Client: A phenylalanine in a target loop sits among several of my binder's side chains. The target is a TF-B3 domain-containing protein from Prunus: MWRVPANPSPFRNVWEIRKTLTTSDVGQNVSRTSSRLLLNTHMVKKSLLPYWSSRLINRVESQEGAAVTIYDCNTSSQHHLTFKYWKSSRTYVLIKKWNREFVRRRQLKAGDEIGFFWDVHRLMLMFSVLGRAGHQLPSFA

My starting minibinder has 73 residues: QEPYSPDVYTLLMGHELMRQARAGNDPKADIYEAQYKRAWERVLRSQARRARRARAAEEDEEEEEERRRRRRR

Here is the predicted structure of the unmutated complex.
């Protein structure tokens, strides 16, 4: 069994899909509807599609999209969203509950950095907050 | 970087080792994969224990709230 470092810096490479959140990703422009997270098309094609069956890819490209489970590594919790390809913009998105399950639950803000990778054993997206633009820096003075 | 629990930290280390071994055609890749699966088992057991404790605490709070309601004027 490998050793666990006391103060790890090490997992930047695990998070093959990364995004610095925009104002649109955190719903500042959308008050009531499920917001969406846009994901970089190249990153998804490189880091997710090679692990997915043709059936899953077809469902992601369908009008309904594909149900996916997301494991939040910081909180050790599972969340269920929809992964979909939007043909009009040629981009991949997480929709249906992105705001409630992540933005509000984790208090995500524009400028925060998040990451994902696909776990082929659990068949789920792994999620982490990789950095906060200032949200996690409380003022004690 | 937000913190990980020790079990999740071990899981992420195992994932990186497994992926590097697969990419490099390391003959130990199957060993790292087995270690990764065991790391998942620890994460899931710890999650199940926390869920049982949280439910018990919710049940205790519901009981206390019920007692308070019976004491209302």

Consultant: That is target Phe11, met by binder Tyr4 from the opening loop and Tyr9, Leu12 and Met13 from helix 1. Helix 2 lies against target Asp119, His121 and Arg122. All structures and effects here are computed, not measured.

Client: Does the binder become less sticky with Tyr9 to Leu, Leu11 to Trp and His15 to Phe?

Consultant: Yes, much less sticky, as predicted. Leu9 still meets target Phe11 and both new rings reach target Phe117, but binder Trp40 loses target Asp119 and Met126. These contacts don't clearly explain so large a drop.

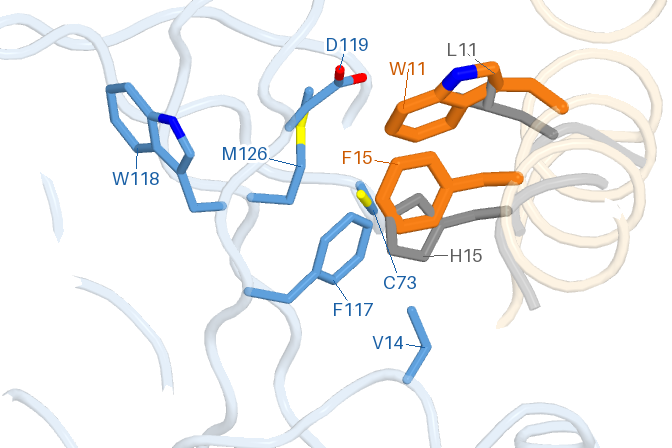
His15 to Phe and Leu11 to Trp near target Phe117 and Met126, with old side chains gray, new ones orange and target residues blue. In every panel, a dashed line is a polar contact in that particular model; only those that persist from model to model count as bonds in the text.

Client: How do Glu2 to Met, Trp40 to Leu and Leu44 to Ala change affinity?

Consultant: They lower predicted affinity sharply, leaving no reliable pose. Likely costs are Glu2's salt bridges to target Arg106 and Arg132, and the broad Trp40 ring against target Tyr71 and Arg122.

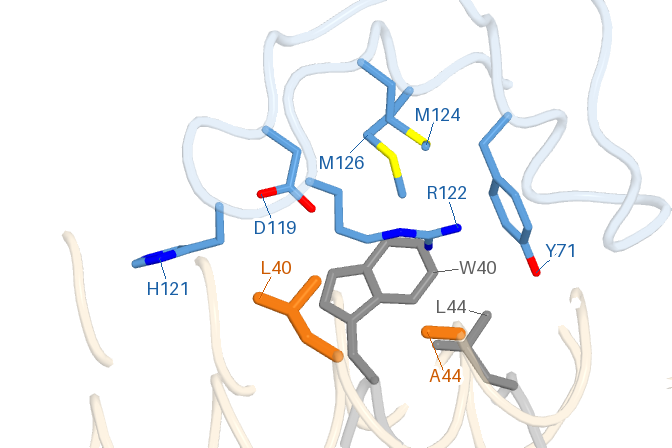
Trp40 to Leu and Leu44 to Ala near target Tyr71 and Arg122.

Client: What is your estimate for Tyr9 to Phe, Leu12 to Glu and Arg42 to Gln?

Consultant: Much weaker binding, by this estimate, and the mutant's placement is uncertain. Leu12 nestles against target Phe11, Trp15 and Phe117, an aromatic patch probably ill suited to a charge.

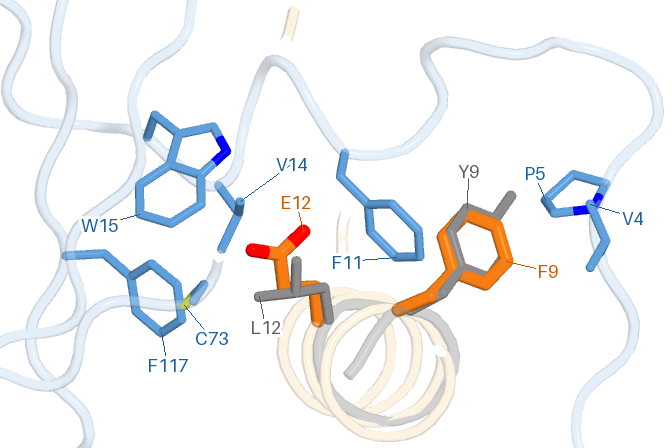
Leu12 to Glu and Tyr9 to Phe near target Phe11, Trp15 and Phe117.

Client: Does the mutant with Glu2 to Asp, Asp7 to Glu and Thr10 to Glu lose affinity?

Consultant: No, it gains predicted affinity and becomes the incumbent, the design we build on. Asp2 keeps both salt bridges and adds backbone hydrogen bonds with target Asn74 and Val129, while binder Pro3 also bonds to Asn74. The shorter acid may draw the loop closer. Glu7 and Glu10 make no lasting contact, though they could contribute.

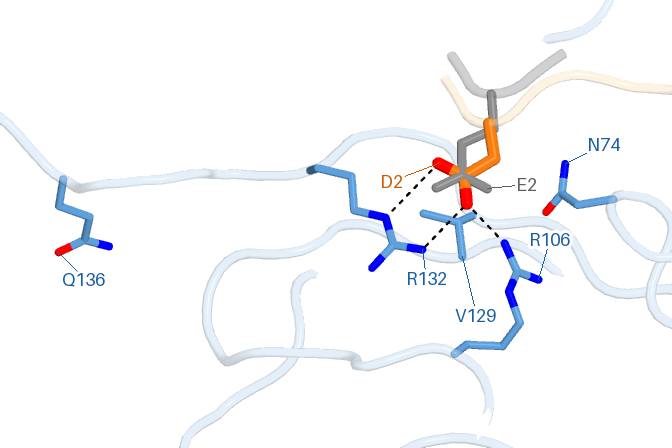
Glu2 to Asp near target Asn74, Arg106, Val129 and Arg132.

Client: Is it less sticky with Gln1 to Ser, Tyr4 to Pro and Glu16 to Gln?

Consultant: Yes, far less, the prediction says. Positions 1 and 16 keep their contacts, but proline only grazes target Phe11, Cys73 and Asn74 and lacks Tyr4's hydrogen bond to target Ser128. Losing that ring seems the main cost.

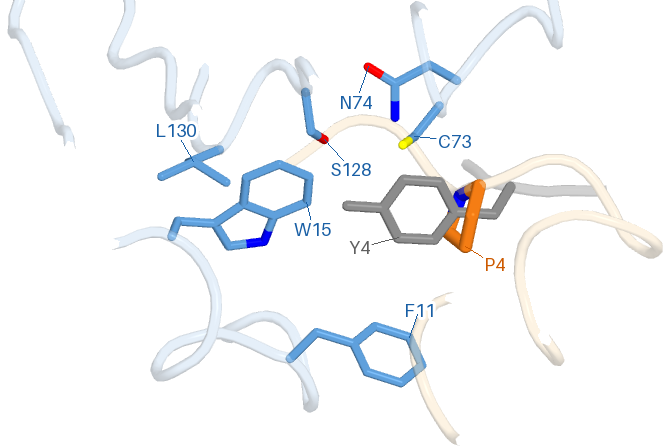
Tyr4 to Pro near target Phe11, Cys73, Asn74 and Ser128.

Client: What do Glu16 to Ala, Gln20 to Glu and Tyr36 to Glu do to affinity?

Consultant: They raise computed affinity, making this mutant the incumbent. Position 36, in helix 2, trades a hydrogen bond to target Asp119 for a salt bridge with target Arg122. Ala16 eases off target Val14, whose backbone now bonds to binder Arg19; Glu20 has no partner. These gains may outweigh Glu36's like charge near Asp119 and binder Trp40's loss of target Asp119 and Met126.

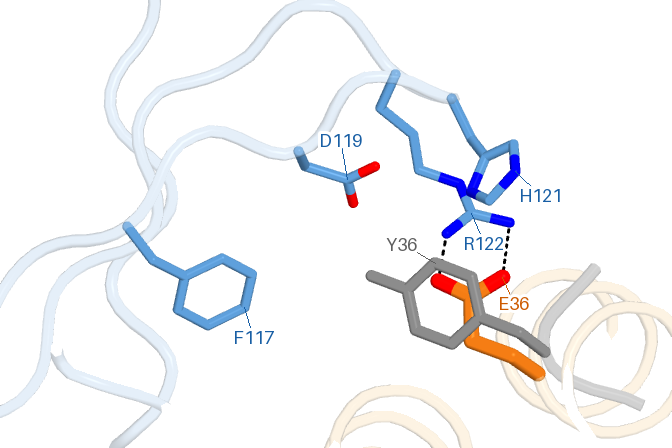
Tyr36 to Glu near target Asp119, His121 and Arg122.

Client: Would Pro3 to Glu, His15 to Arg and Ile31 to Glu strengthen, weaken or preserve binding?

Consultant: Weaken it, by this estimate. Arg15 adds a hydrogen bond to target Trp118's backbone, but position 3 loses its bond to target Asn74. Proline's rigidity may help hold the loop there.

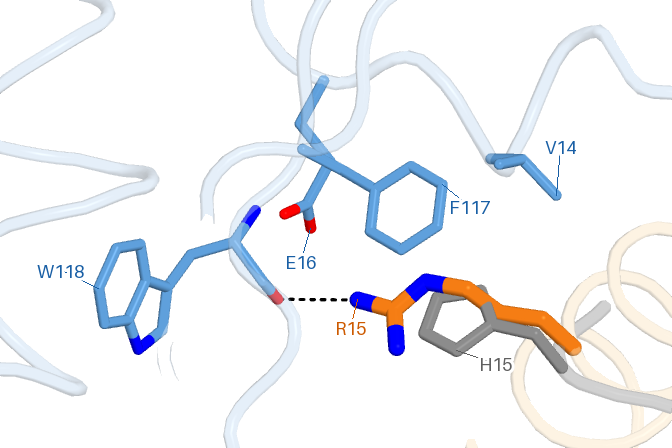
His15 to Arg near target Val14, Phe117 and Trp118.

Client: Is affinity lost with Ile31 to Glu, Asp60 to Ser and Glu62 to Asp?

Consultant: No, predicted affinity is about the same, and the incumbent stays. These helix 2 positions have no lasting target contact before or after.

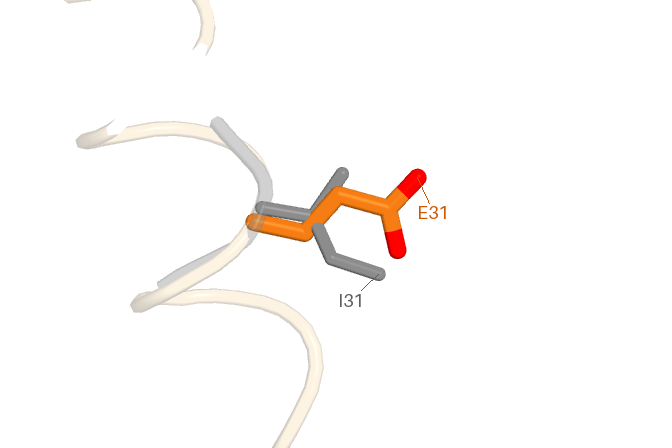
Ile31 to Glu, with no target residue close enough to draw.

Client: Do Val8 to Ala, Leu12 to Val and Val43 to Phe make it less sticky?

Consultant: Yes, far less sticky, as modelled. Ala8 and Phe43 reach target Tyr71, but Val12 only skims the aromatic patch, perhaps being too short. The binder shifts, and its Tyr4 loses target Phe11, Asn74 and Ser128.

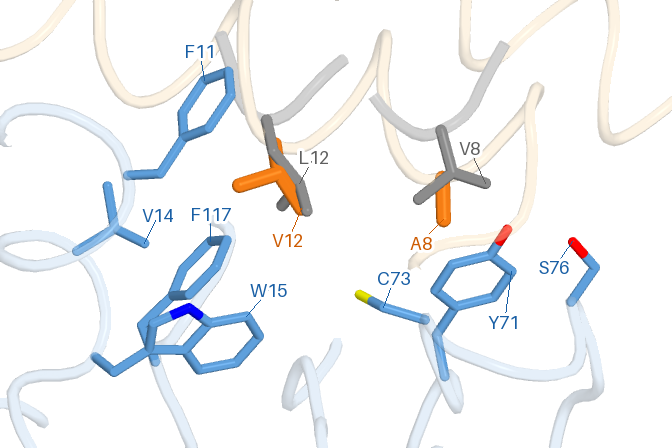
Leu12 to Val and Val8 to Ala near target Phe11, Tyr71 and Cys73.

Client: How does affinity respond to Leu12 to Ile, Arg19 to Ile and Trp40 to Tyr?

Consultant: It is predicted to fall steeply, and no dependable pose emerges. Isoleucine cannot replace Arg19's salt bridge to target Glu16, and two hydrophobic anchors change shape, so the blame can't be apportioned.

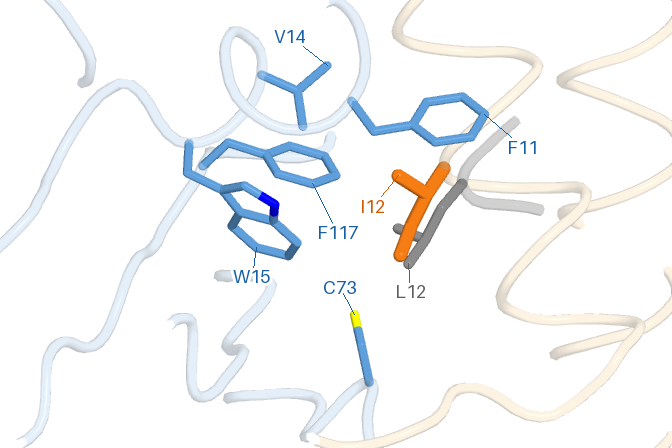
Leu12 to Ile near target Phe11, Trp15 and Phe117.

Client: Your best estimate for Leu17 to Phe, Glu33 to Leu and Gln35 to Asn?

Consultant: Greatly weakened binding is expected, with no trustworthy placement. Of these, only Glu33 steadily touches the target, hydrogen bonding to its His121. Leucine cannot, which may matter.

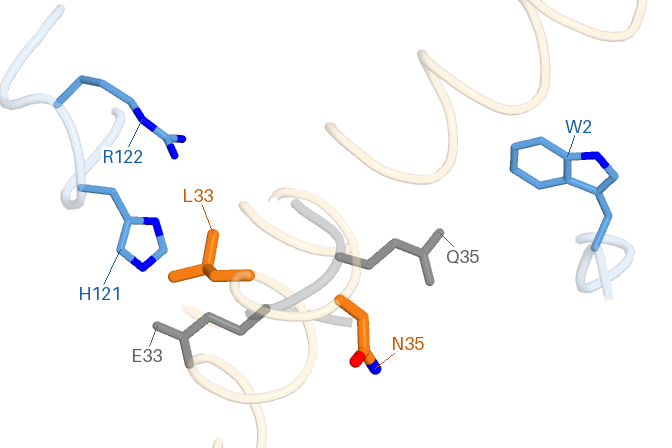
Glu33 to Leu and Gln35 to Asn, laid onto the earlier pose, near target Trp2 and His121.

Client: Do Asp2 to Gln, Glu10 to Val and Glu33 to Asn cost affinity?

Consultant: Yes, a large predicted loss, with the pose unresolved. Three acids disappear, including those facing the target's arginine pair and His121, so lost charge is a plausible cause.

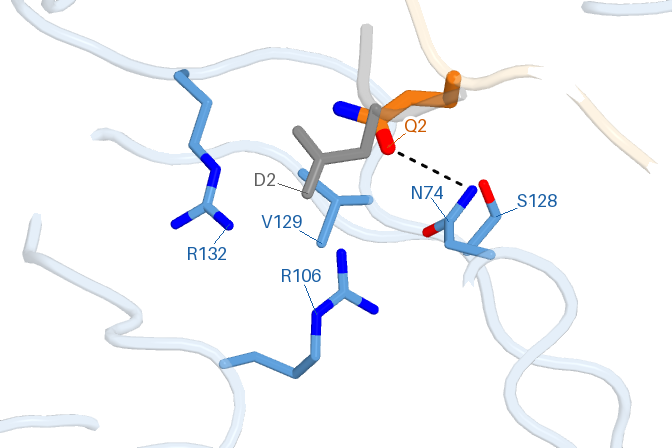
Asp2 to Gln near target Arg106 and Arg132.

Client: Is the mutant with Leu12 to Asp, Glu36 to Ile and Lys37 to Gln less sticky?

Consultant: Yes, much less by prediction, and it finds no convincing fit. An acid again faces the aromatic patch, probably unfavorably, and Ile36 cannot form a salt bridge with target Arg122.

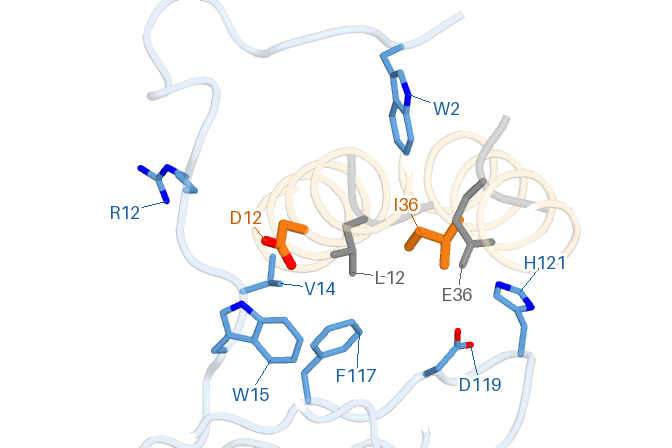
Leu12 to Asp and Glu36 to Ile near target Trp15, Phe117 and His121.

Client: How do Ser5 to Thr, Val8 to Ile and Leu11 to Gln affect affinity?

Consultant: Computed affinity drops sharply, and the pose is uncertain. In the incumbent, Val8 rests on target Cys73, while the other two only brush the surface. Such modest contacts don't explain the drop.

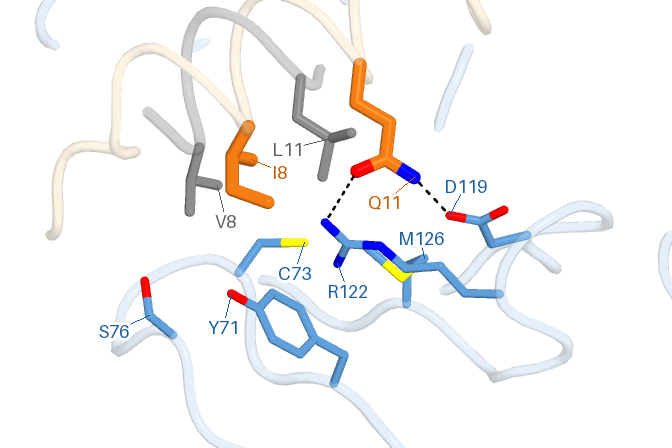
Val8 to Ile and Leu11 to Gln near target Cys73 and Met126.

Client: What would you estimate for Leu12 to Ile, Glu36 to Leu and Gln47 to Pro?

Consultant: Binding is roughly preserved, by this estimate, so the incumbent stays. In a shifted pose, Ile12 still meets target Phe11 and Trp15. Leu36 trades target Arg122 for His121, and Pro47 lacks Gln47's bond to target Ser76. A new hydrogen bond from binder His15 to target Asp119 may compensate.

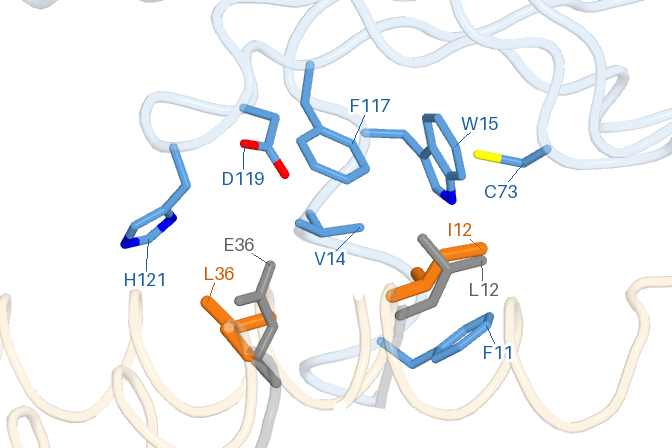
Leu12 to Ile and Glu36 to Leu near target Phe11, Trp15 and His121.

Client: Does it lose affinity with Leu11 to Val, Leu17 to Ser and Arg19 to Ala?

Consultant: Yes, heavily, as predicted. The binder shifts, and alanine loses Arg19's salt bridge to target Glu16 and hydrogen bonds to the backbone of target Asn13 and Val14. That looks the likeliest cause, since the leucines make little contact.

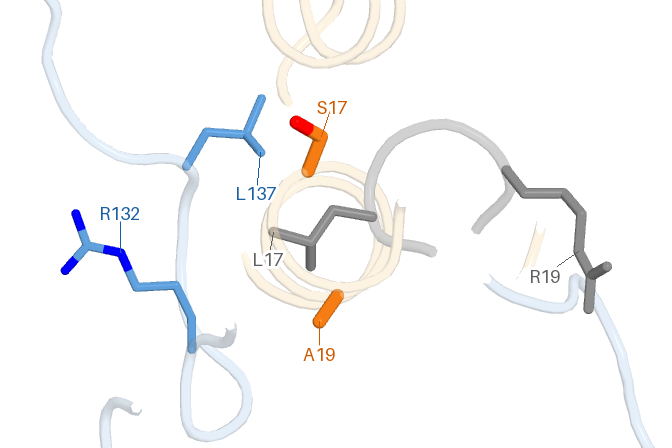
Arg19 to Ala and Leu17 to Ser, with the old binder laid onto the new pose and target Arg132 and Leu137 drawn.

Client: Would Asp2 to Leu, Ala16 to Leu and Glu20 to Pro leave it less sticky?

Consultant: Yes, far less sticky in the prediction, without a credible pose. Leu2 offers the target's arginines no charge, and proline may disrupt helix 1.

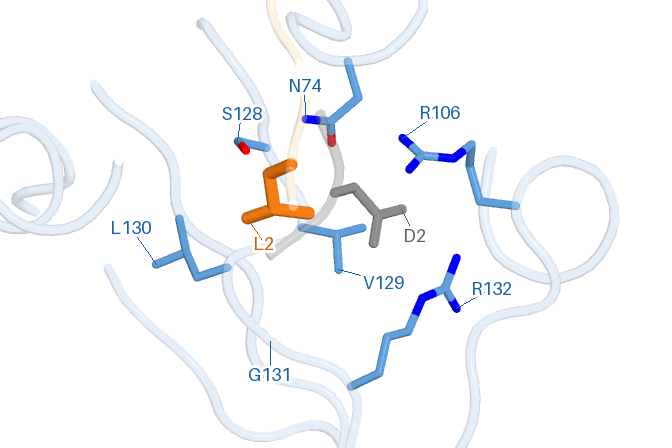
Asp2 to Leu near target Arg106, Val129 and Arg132.

Client: How does affinity change with Tyr4 to Arg, Glu36 to Arg and Gln47 to Met?

Consultant: It is expected to fall. Arg36 pairs with target Asp119 and Met47 meets target Gln78. Arg4 keeps the bond to target Ser128 but loses the ring's packing, which may outweigh those gains.

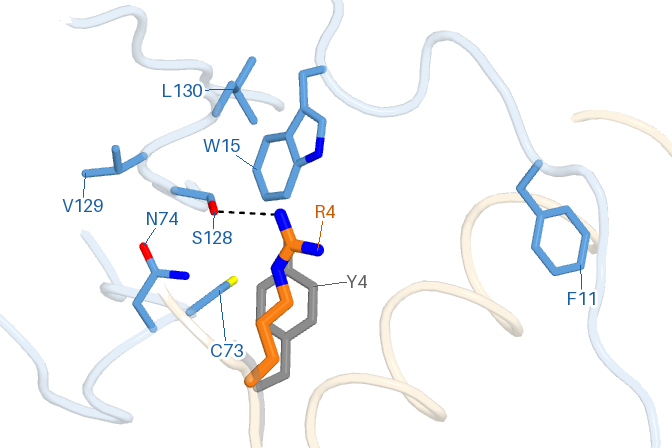
Tyr4 to Arg near target Phe11, Cys73 and Ser128.

Client: Do Tyr9 to Ile, His15 to Met and Arg19 to Met strengthen, weaken or preserve binding?

Consultant: They weaken it greatly, by this estimate. The binder sits differently: position 9 moves from target Phe11 to Phe117 and Asp119, while both methionines settle on Phe11. The original side chains may help orient helix 1.

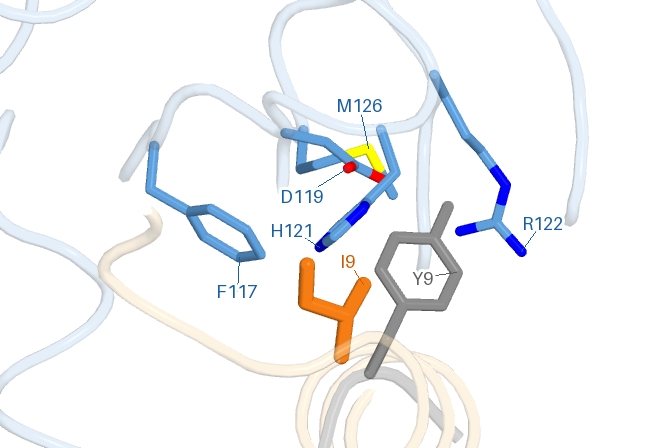
Tyr9 to Ile near target Phe117 and Asp119, with the old binder laid onto the new pose.

Client: Which design comes out best, and what does this target want?

Consultant: The predicted best carries Glu2 to Asp, Asp7 to Glu, Thr10 to Glu, Glu16 to Ala, Gln20 to Glu and Tyr36 to Glu: QDPYSPEVYELLMGHALMREARAGNDPKADIYEAQEKRAWERVLRSQARRARRARAAEEDEEEEEERRRRRRR

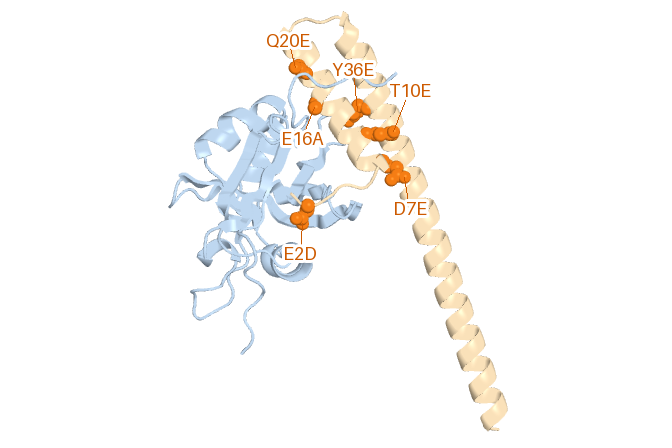
The final complex, target pale blue and binder pale orange, with side chains that differ from the start as orange spheres.

Consultant: Because replacements come in groups, each preference is an inference. In the binder's loop, the predictions favor a short acid at 2 for target Arg106 and Arg132, proline at 3, and tyrosine at 4 for both packing and hydrogen bonding. In helix 1, they favor leucine, or possibly isoleucine, at 12 for the aromatic patch, and arginine at 19 for target Glu16 and the nearby backbone, with Val8, Tyr9 and His15 retained. In helix 2, they favor Glu33 for target His121 and a large ring, Trp40, for target Tyr71 and Arg122. Position 36 accepts glutamate or leucine.

They disfavor an acid or a smaller side chain at 12, an uncharged residue at 2, 19 or 33, and removing the ring at 4.